A minibinder against a transcriptional regulator from Verrucomicrobiota

The surface that the binder covers on this Verrucomicrobiota transcriptional regulator is built mostly from helices, with contributions from a strand and a loop. It combines nonpolar side chains, including two tryptophans and a tyrosine, with a run of acidic residues and a nearby arginine. The binder is a helical protein of 74 residues.

Target sequence: MAHKIRLKKVTIVGERVLYDDLIDLLKRHHVSGWTAKNVIGEGSRGVHASDWEGSNTQIYTLVTEQIADAIMDEIAALYFENWSVVVYSQDVEVLRGNKYQAQ

Starting binder sequence: DEELTEEEMEELLEELEELKEEYLENPDDEEIPKKVKSIFQLVQKRAKPKYRKLRLKILTKIKRFVQIRDKINQ

Predicted structure:
Amino acid sequence: MAHKIRLKKVTIVGERVLYDDLIDLLKRHHVSGWTAKNVIGEGSRGVHASDWEGSNTQIYTLVTEQIADAIMDEIAALYFENWSVVVYSQDVEVLRGNKYQAQ
Amino acid sequence: DEELTEEEMEELLEELEELKEEYLENPDDEEIPKKVKSIFQLVQKRAKPKYRKLRLKILTKIKRFVQIRDKINQ
Repeated sequence: MAHKIRLKKVTIVGERVLYDDLIDLLKRHHVSGWTAKNVIGEGSRGVHASDWEGSNTQIYTLVTEQIADAIMDEIAALYFENWSVVVYSQDVEVLRGNKYQAQ
Repeated sequence: DEELTEEEMEELLEELEELKEEYLENPDDEEIPKKVKSIFQLVQKRAKPKYRKLRLKILTKIKRFVQIRDKINQ
């Protein structure tokens, strides 16, 4: 049995107001888990930065290629027209990765 | 405390469009942005995940309102 398992790391960077919707999207694709953090980027802090306007969030998850493609397709379909959202994937090798391949 | 119904979310979407139109006619009105902020807080707290497309429409309208407000006010 291979000690390392190849997966995709899918990273989403979007407006913080979308956080709950992006997490819901990940849950609908049955990901094993995710990591999220608030991030600050150039141009995200305009004059309207207040307690309700928010900044950016970065969310990433480790998934199979099939799930990565599905997540990226849905993000493009839902958000690219009207929202500032970036999504990309990277090939990774993960120890104890079998749990990310099972549902 | 209760999650918003689909009908209530549709009413909020209509209210946001009306608030935007009212604000364009009276951009000095400080109460209109407060009403929009209240709707934002309500949606973040009470909107059901199963109505995700409608929730996103509401958030998009709020984003457009904030952009208009910011251009007018500075």

At the outset, the binder's Lys37 and Phe40 in the second helix and Ile62 and Val66 in the third gather around target Trp52. Also in the third helix, Leu56, Leu59, Thr60 and Lys63 meet target Trp83, while Arg55 pairs with target Asp20 and Asp21. All structures and binding effects described here are computed, not measured. Each step mutates the working design, the best sequence so far, and is judged against it.

The first step makes Leu56→Lys and Arg69→His in the binder's third helix. Predicted binding deteriorates. Leu56 normally rests against target Tyr79 and Trp83, whereas Arg69 only grazes target His48 and Trp52. The variant cannot be placed reliably on the target, so its contacts are unknown. Putting a charge into an aromatic contact is a plausible cost, although the two mutations cannot be separated. Neither is kept.

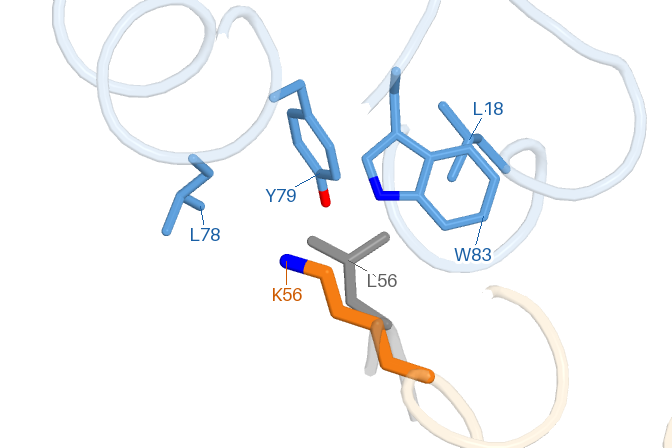
Binder Leu56→Lys, with the old side chain in gray, the new one in orange, and target Leu18, Leu78, Tyr79 and Trp83 in blue. Throughout, dashed lines are the polar contacts of just the one model drawn; the discussion ignores those that don't recur across predictions.

The next step pairs Phe40→Ile in the second helix with Arg55→Ala in the third. This variant shows poorer predicted binding. Phe40 lies against target Val17 and Trp52, and Arg55 forms salt bridges with target Asp20 and Asp21. No dependable model of the new complex emerges, but the loss of either the aromatic ring or the positive charge could account for the result. The starting sequence remains the working design.

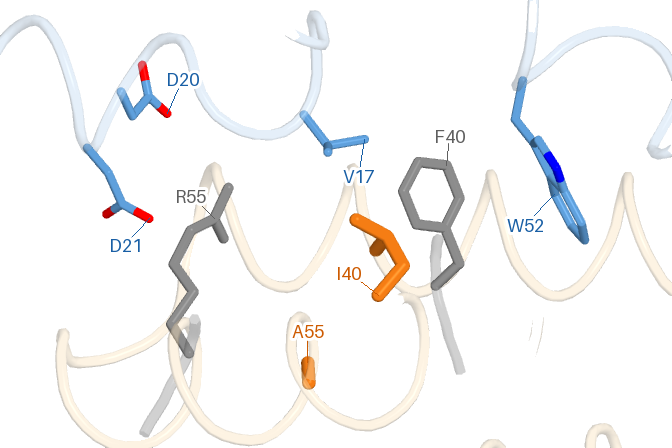
Binder Phe40→Ile and Arg55→Ala with target Val17, Asp20, Asp21 and Trp52.

Gln44→Met in the second helix then accompanies Thr60→Phe in the third. Once both are in the sequence, affinity is expected to be higher. Gln44 only brushes target Val17 and Asp20, while methionine settles against Val17. Phe60 gives up the threonine's hydrogen bond to target Trp83 but lies against both that residue and Asn82. Added nonpolar contact probably helps, though neither mutation can claim the gain alone. Both enter the working design.

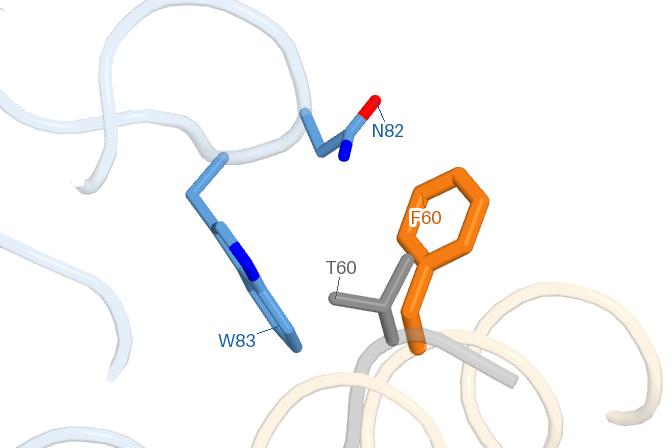
Binder Thr60→Phe with target Asn82 and Trp83.

The following step makes Arg52→Trp in the binder's third helix. Against the target, the variant is predicted to perform on par with the working design. The arginine sits close to target Arg28, a like charge; tryptophan removes that pairing and contacts both Arg28 and Leu78. Nearby, binder Leu56 gains contact with target Asp21 and loses it with Trp83. The apparently favorable chemistry brings no clear benefit here, and the arginine stays.

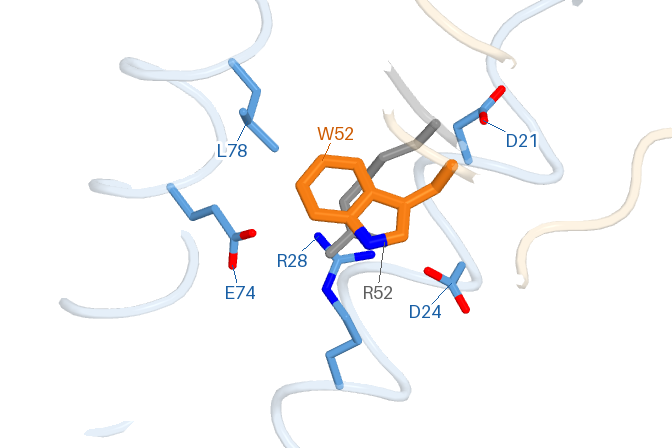
Binder Arg52→Trp with target Asp21, Asp24, Arg28, Glu74 and Leu78.

Next, Pro49→Met alters the loop before the binder's third helix, while Phe60→Thr restores the original threonine. In a word, the prediction is better. Proline touches only target Asp24, whereas methionine extends along Asp20, Asp21 and Asp24. Thr60 recovers its hydrogen bond to target Trp83 while staying in contact with Asn82 and Trp83, and binder Arg55 loses its salt bridge to target Asp20. The broader loop contact, the hydrogen bond or both may outweigh that loss. The working design now carries Met44 and Met49, with threonine again at position 60.

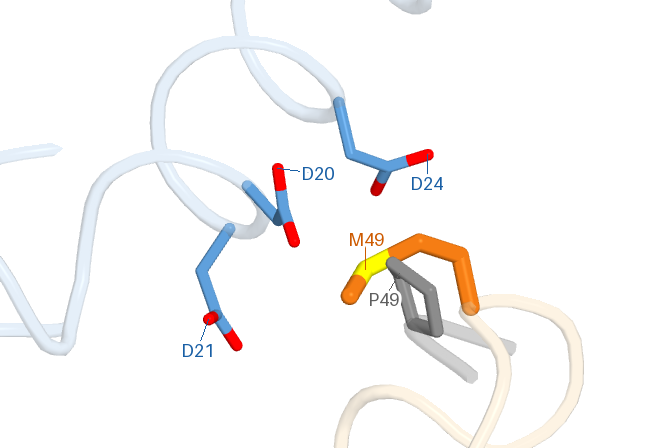
Binder Pro49→Met with target Asp20, Asp21 and Asp24.

Thr60→Arg and Ile62→Val follow, both in the third helix. Modelled binding deteriorates sharply. Arg60 still lies against target Asn82 and Trp83 but lacks the hydrogen bond, and Val62 still meets target Trp52 with a side chain one carbon smaller. A lost polar contact and looser packing are both possible causes. Binder Arg55 regains its salt bridge to target Asp20 without rescuing the variant, which is discarded.

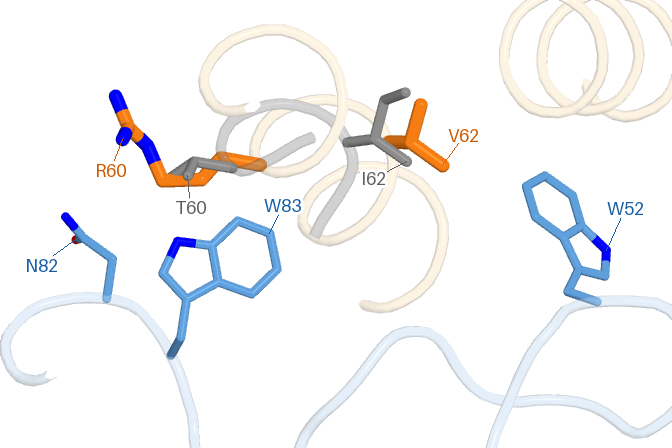
Binder Thr60→Arg and Ile62→Val with target Trp52, Asn82 and Trp83.

In the second helix, the next step combines Val36→Gly and Lys37→Leu. The variant shows poorer computed binding. In the working design both original residues touch target Trp52, and Lys37 also forms a salt bridge with target Asp51. Glycine makes no lasting contact, and leucine only skims Asp51. Binder Lys63 also trades its hydrogen bond to the backbone of target Asn82 for simple packing. The lost contacts probably explain the decline, and glycine may also weaken the helix. The pair is dropped.

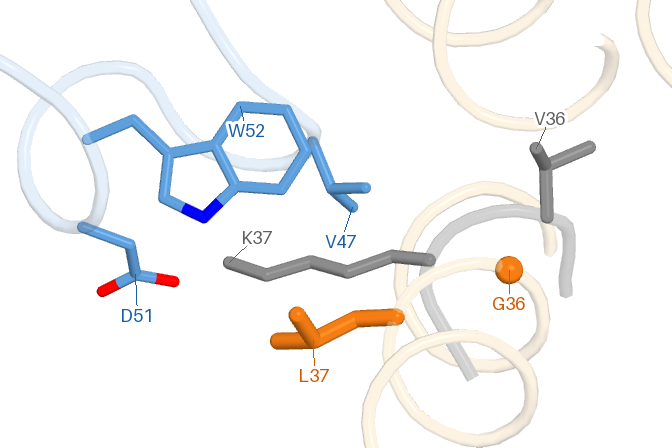
Binder Val36→Gly and Lys37→Leu with target Val47, Asp51 and Trp52.

Lys63→Val is then made alone in the third helix. With valine in place, expected affinity is lower. The lysine forms a salt bridge with target Glu15, donates a hydrogen bond to the backbone of Asn82 and lies against Trp83. Valine keeps the Trp83 contact and reaches target Val47, but its side chain can make neither polar interaction. A new salt bridge between binder Arg69 and target Asp51 does not make up the difference, which suggests that the lysine's charged tip matters. Lys63 is retained.

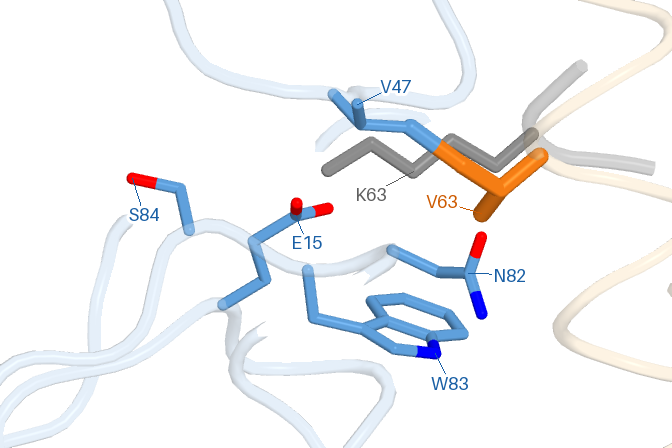
Binder Lys63→Val with target Glu15, Val47, Asn82 and Trp83.

Another step joins Phe40→Ile with Leu56→Phe. The variant is predicted to perform far worse than the working design. Ile40 keeps contact with target Trp52 but exchanges Val17 for Ser50, while Phe56 adds target Leu18 to Tyr79 and Trp83. Some contacts appear elsewhere, yet binder Arg55, Thr60 and Ile62 lose their packing against target Asp21, Trp83 and Trp52, respectively. Such scattered changes suggest that the new shapes shift the way the binder sits. Neither mutation is kept.

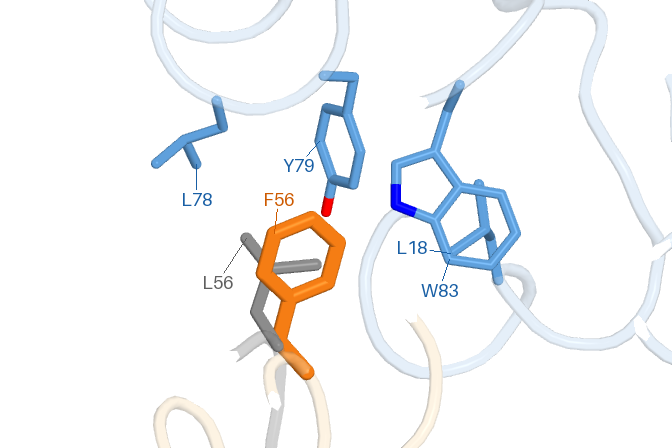
Binder Leu56→Phe with target Leu18, Leu78, Tyr79 and Trp83.

Met44→Leu and Leu56→Ala come next. Put briefly, the predicted result is much worse. Met44 contacts target Val17 and Leu56 contacts target Tyr79 and Trp83, but the variant gives no trustworthy bound arrangement for comparison. Alanine may be too short to reach the aromatic rings, and the branched leucine at position 44 may also contribute. The working design is unchanged.

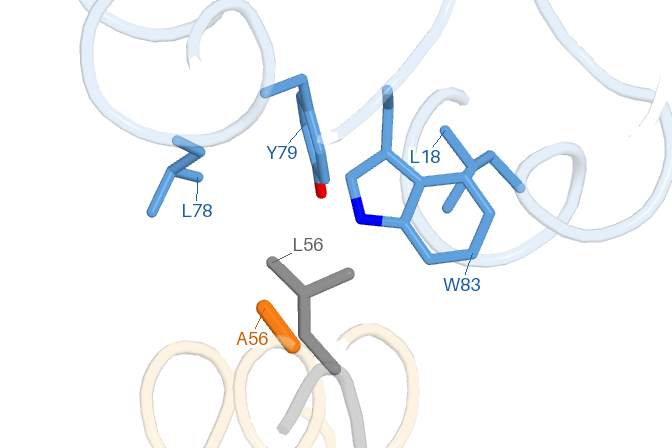
Binder Leu56→Ala with target Leu18, Leu78, Tyr79 and Trp83.

The next step is the single mutation Leu59→Phe in the third helix. Predicted binding deteriorates greatly. Phenylalanine touches the same target residues as leucine, Val17 and Trp83. Around it, however, binder Thr60 no longer packs against target Trp83, and binder Arg55 loses its packing against Asp21 while regaining the salt bridge to Asp20. The ring seems too bulky for this space, so that it fits at its neighbors' expense. Leu59 stays.

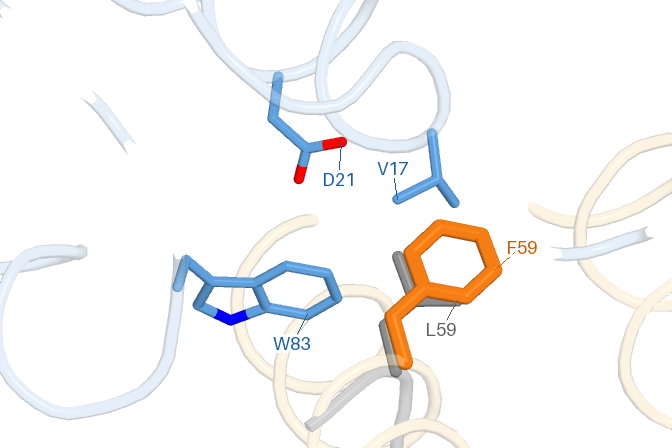
Binder Leu59→Phe with target Val17, Asp21 and Trp83.

Leu56→Tyr is then combined with Val66→Asn in the same helix. This variant shows far poorer predicted binding and is set aside. Its position on the target is uncertain, so only the original contacts offer clues. Tyrosine brings bulk and a hydroxyl group where leucine meets target Tyr79 and Trp83, and asparagine puts a polar amide where valine meets target Trp52. Either could spoil a nonpolar fit.

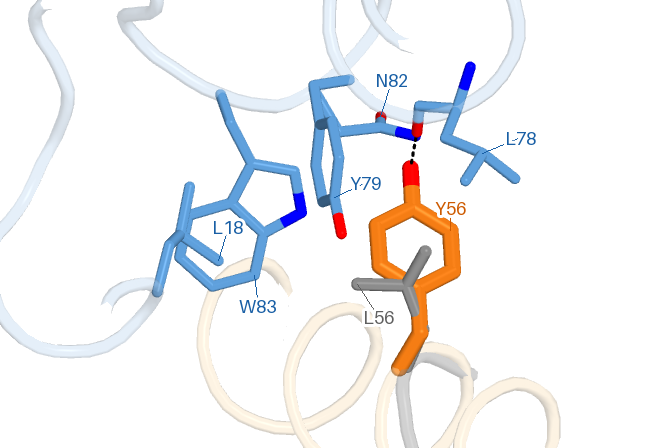
Binder Leu56→Tyr with target Leu18, Leu78, Tyr79, Asn82 and Trp83.

Binder Arg52→Trp is now made in the design that carries Met49 and Thr60. Once it is in this sequence, predicted affinity is higher. As before, tryptophan removes the like charge beside target Arg28 and rests against Arg28 and Leu78, while this time binder Lys63 loses its hydrogen bond to the backbone of target Asn82. An indole ring suits both a neighboring cation and a leucine. The same contacts brought no gain earlier, however, so the benefit appears to depend on binder position 49, position 60 or both, for reasons the contacts leave unclear. The tryptophan joins the working design.

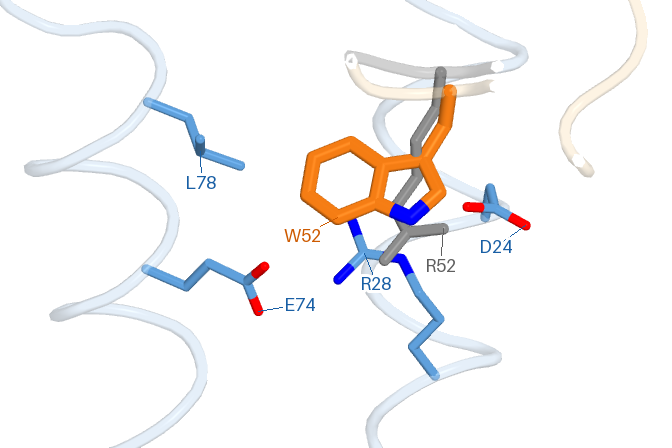
Binder Arg52→Trp with target Asp24, Arg28, Glu74 and Leu78.

Asp1→Pro changes the binder's amino terminus. The variant is computed to perform about as well as the working design. Neither residue makes a persistent contact with the target, which is consistent with the result, and the mutation is not adopted.

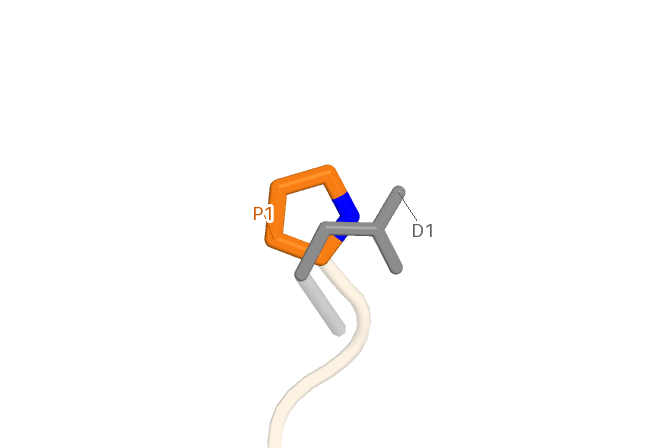
Binder Asp1→Pro, with no target residue near enough to be drawn.

Met44→Phe in the second helix is next paired with Arg55→Gln in the third. In short, the prediction is far worse. Phe44 rests against target Val17, which methionine by now only grazes, and Gln55 replaces the salt bridge to target Asp21 with a hydrogen bond. Binder Met49 also loses contact with Asp21, and Thr60 loses its packing against target Trp83. Removing a positive charge beside the acidic patch is a likely cost, though the added ring may share responsibility. Both mutations are rejected.

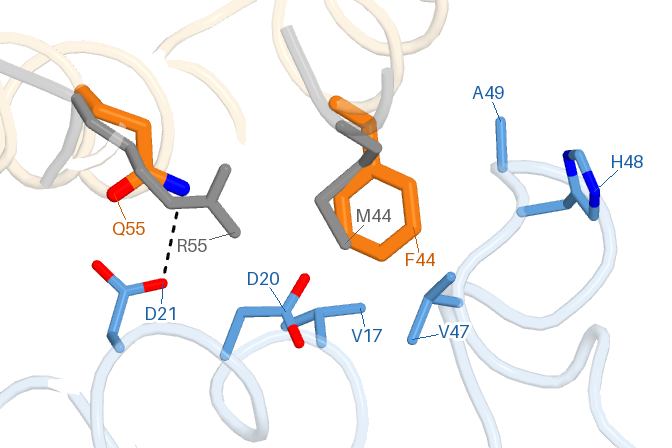
Binder Met44→Phe and Arg55→Gln with target Val17, Asp20, Asp21, Val47 and His48.

Asp28→Glu in a binder loop is combined with Lys45→Ala in the second helix. Predicted binding remains comparable. Neither position engages the target steadily before or after mutation, and the working design stands.

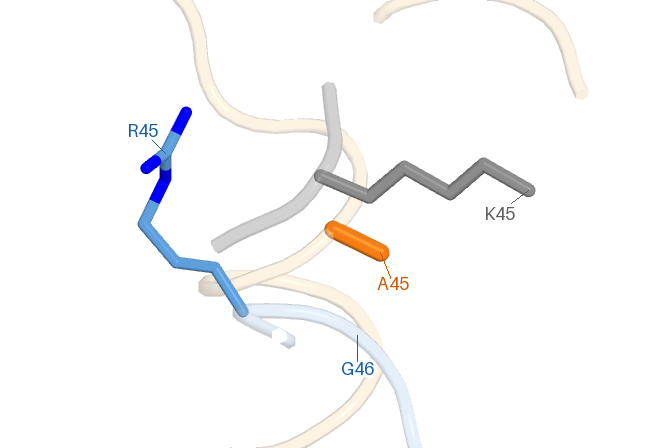
Binder Lys45→Ala with target Arg45 and Gly46.

The best design overall differs from the start by Gln44→Met, Pro49→Met and Arg52→Trp. It is predicted to bind far better than the starting binder, and its interface is modelled with confidence.

Final binder sequence: DEELTEEEMEELLEELEELKEEYLENPDDEEIPKKVKSIFQLVMKRAKMKYWKLRLKILTKIKRFVQIRDKINQ

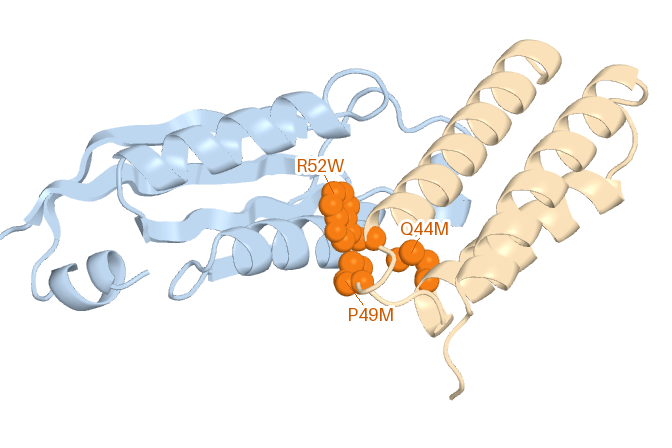
The whole final complex, with the target in pale blue, the binder in pale orange and the side chains that differ from the start as orange spheres.

The predictions favor a binder that meets the target's two tryptophans with closely fitted nonpolar side chains. Binder Phe40, Ile62 and Val66 cover target Trp52, Leu59 lies against target Trp83, and Leu56 sits beside them on target Leu78 and Tyr79. Size appears to matter: leucine is preferred to phenylalanine at position 59, and every variant replacing Leu56 fares worse, although each also carries a second mutation.

Around this core, the predictions favor complementary polar groups. Binder Lys63 pairs with target Glu15, Arg55 with target Asp21, and Lys37 and Arg69 with target Asp51, while Thr60 and Arg64 form hydrogen bonds with target Trp83 and Asn82, respectively. Of these, only Lys63 is tested alone. At the edge, the favored combination is a long, flexible methionine at binder position 49 along the target's acidic helix and a tryptophan at position 52 against target Arg28 and Leu78; the contribution of Met44 is less certain. The predictions argue against crowding or hollowing out the core, placing polar groups within it, and removing positive charges that face the target's acidic residues, and they show little to gain from the mutations tried away from the interface.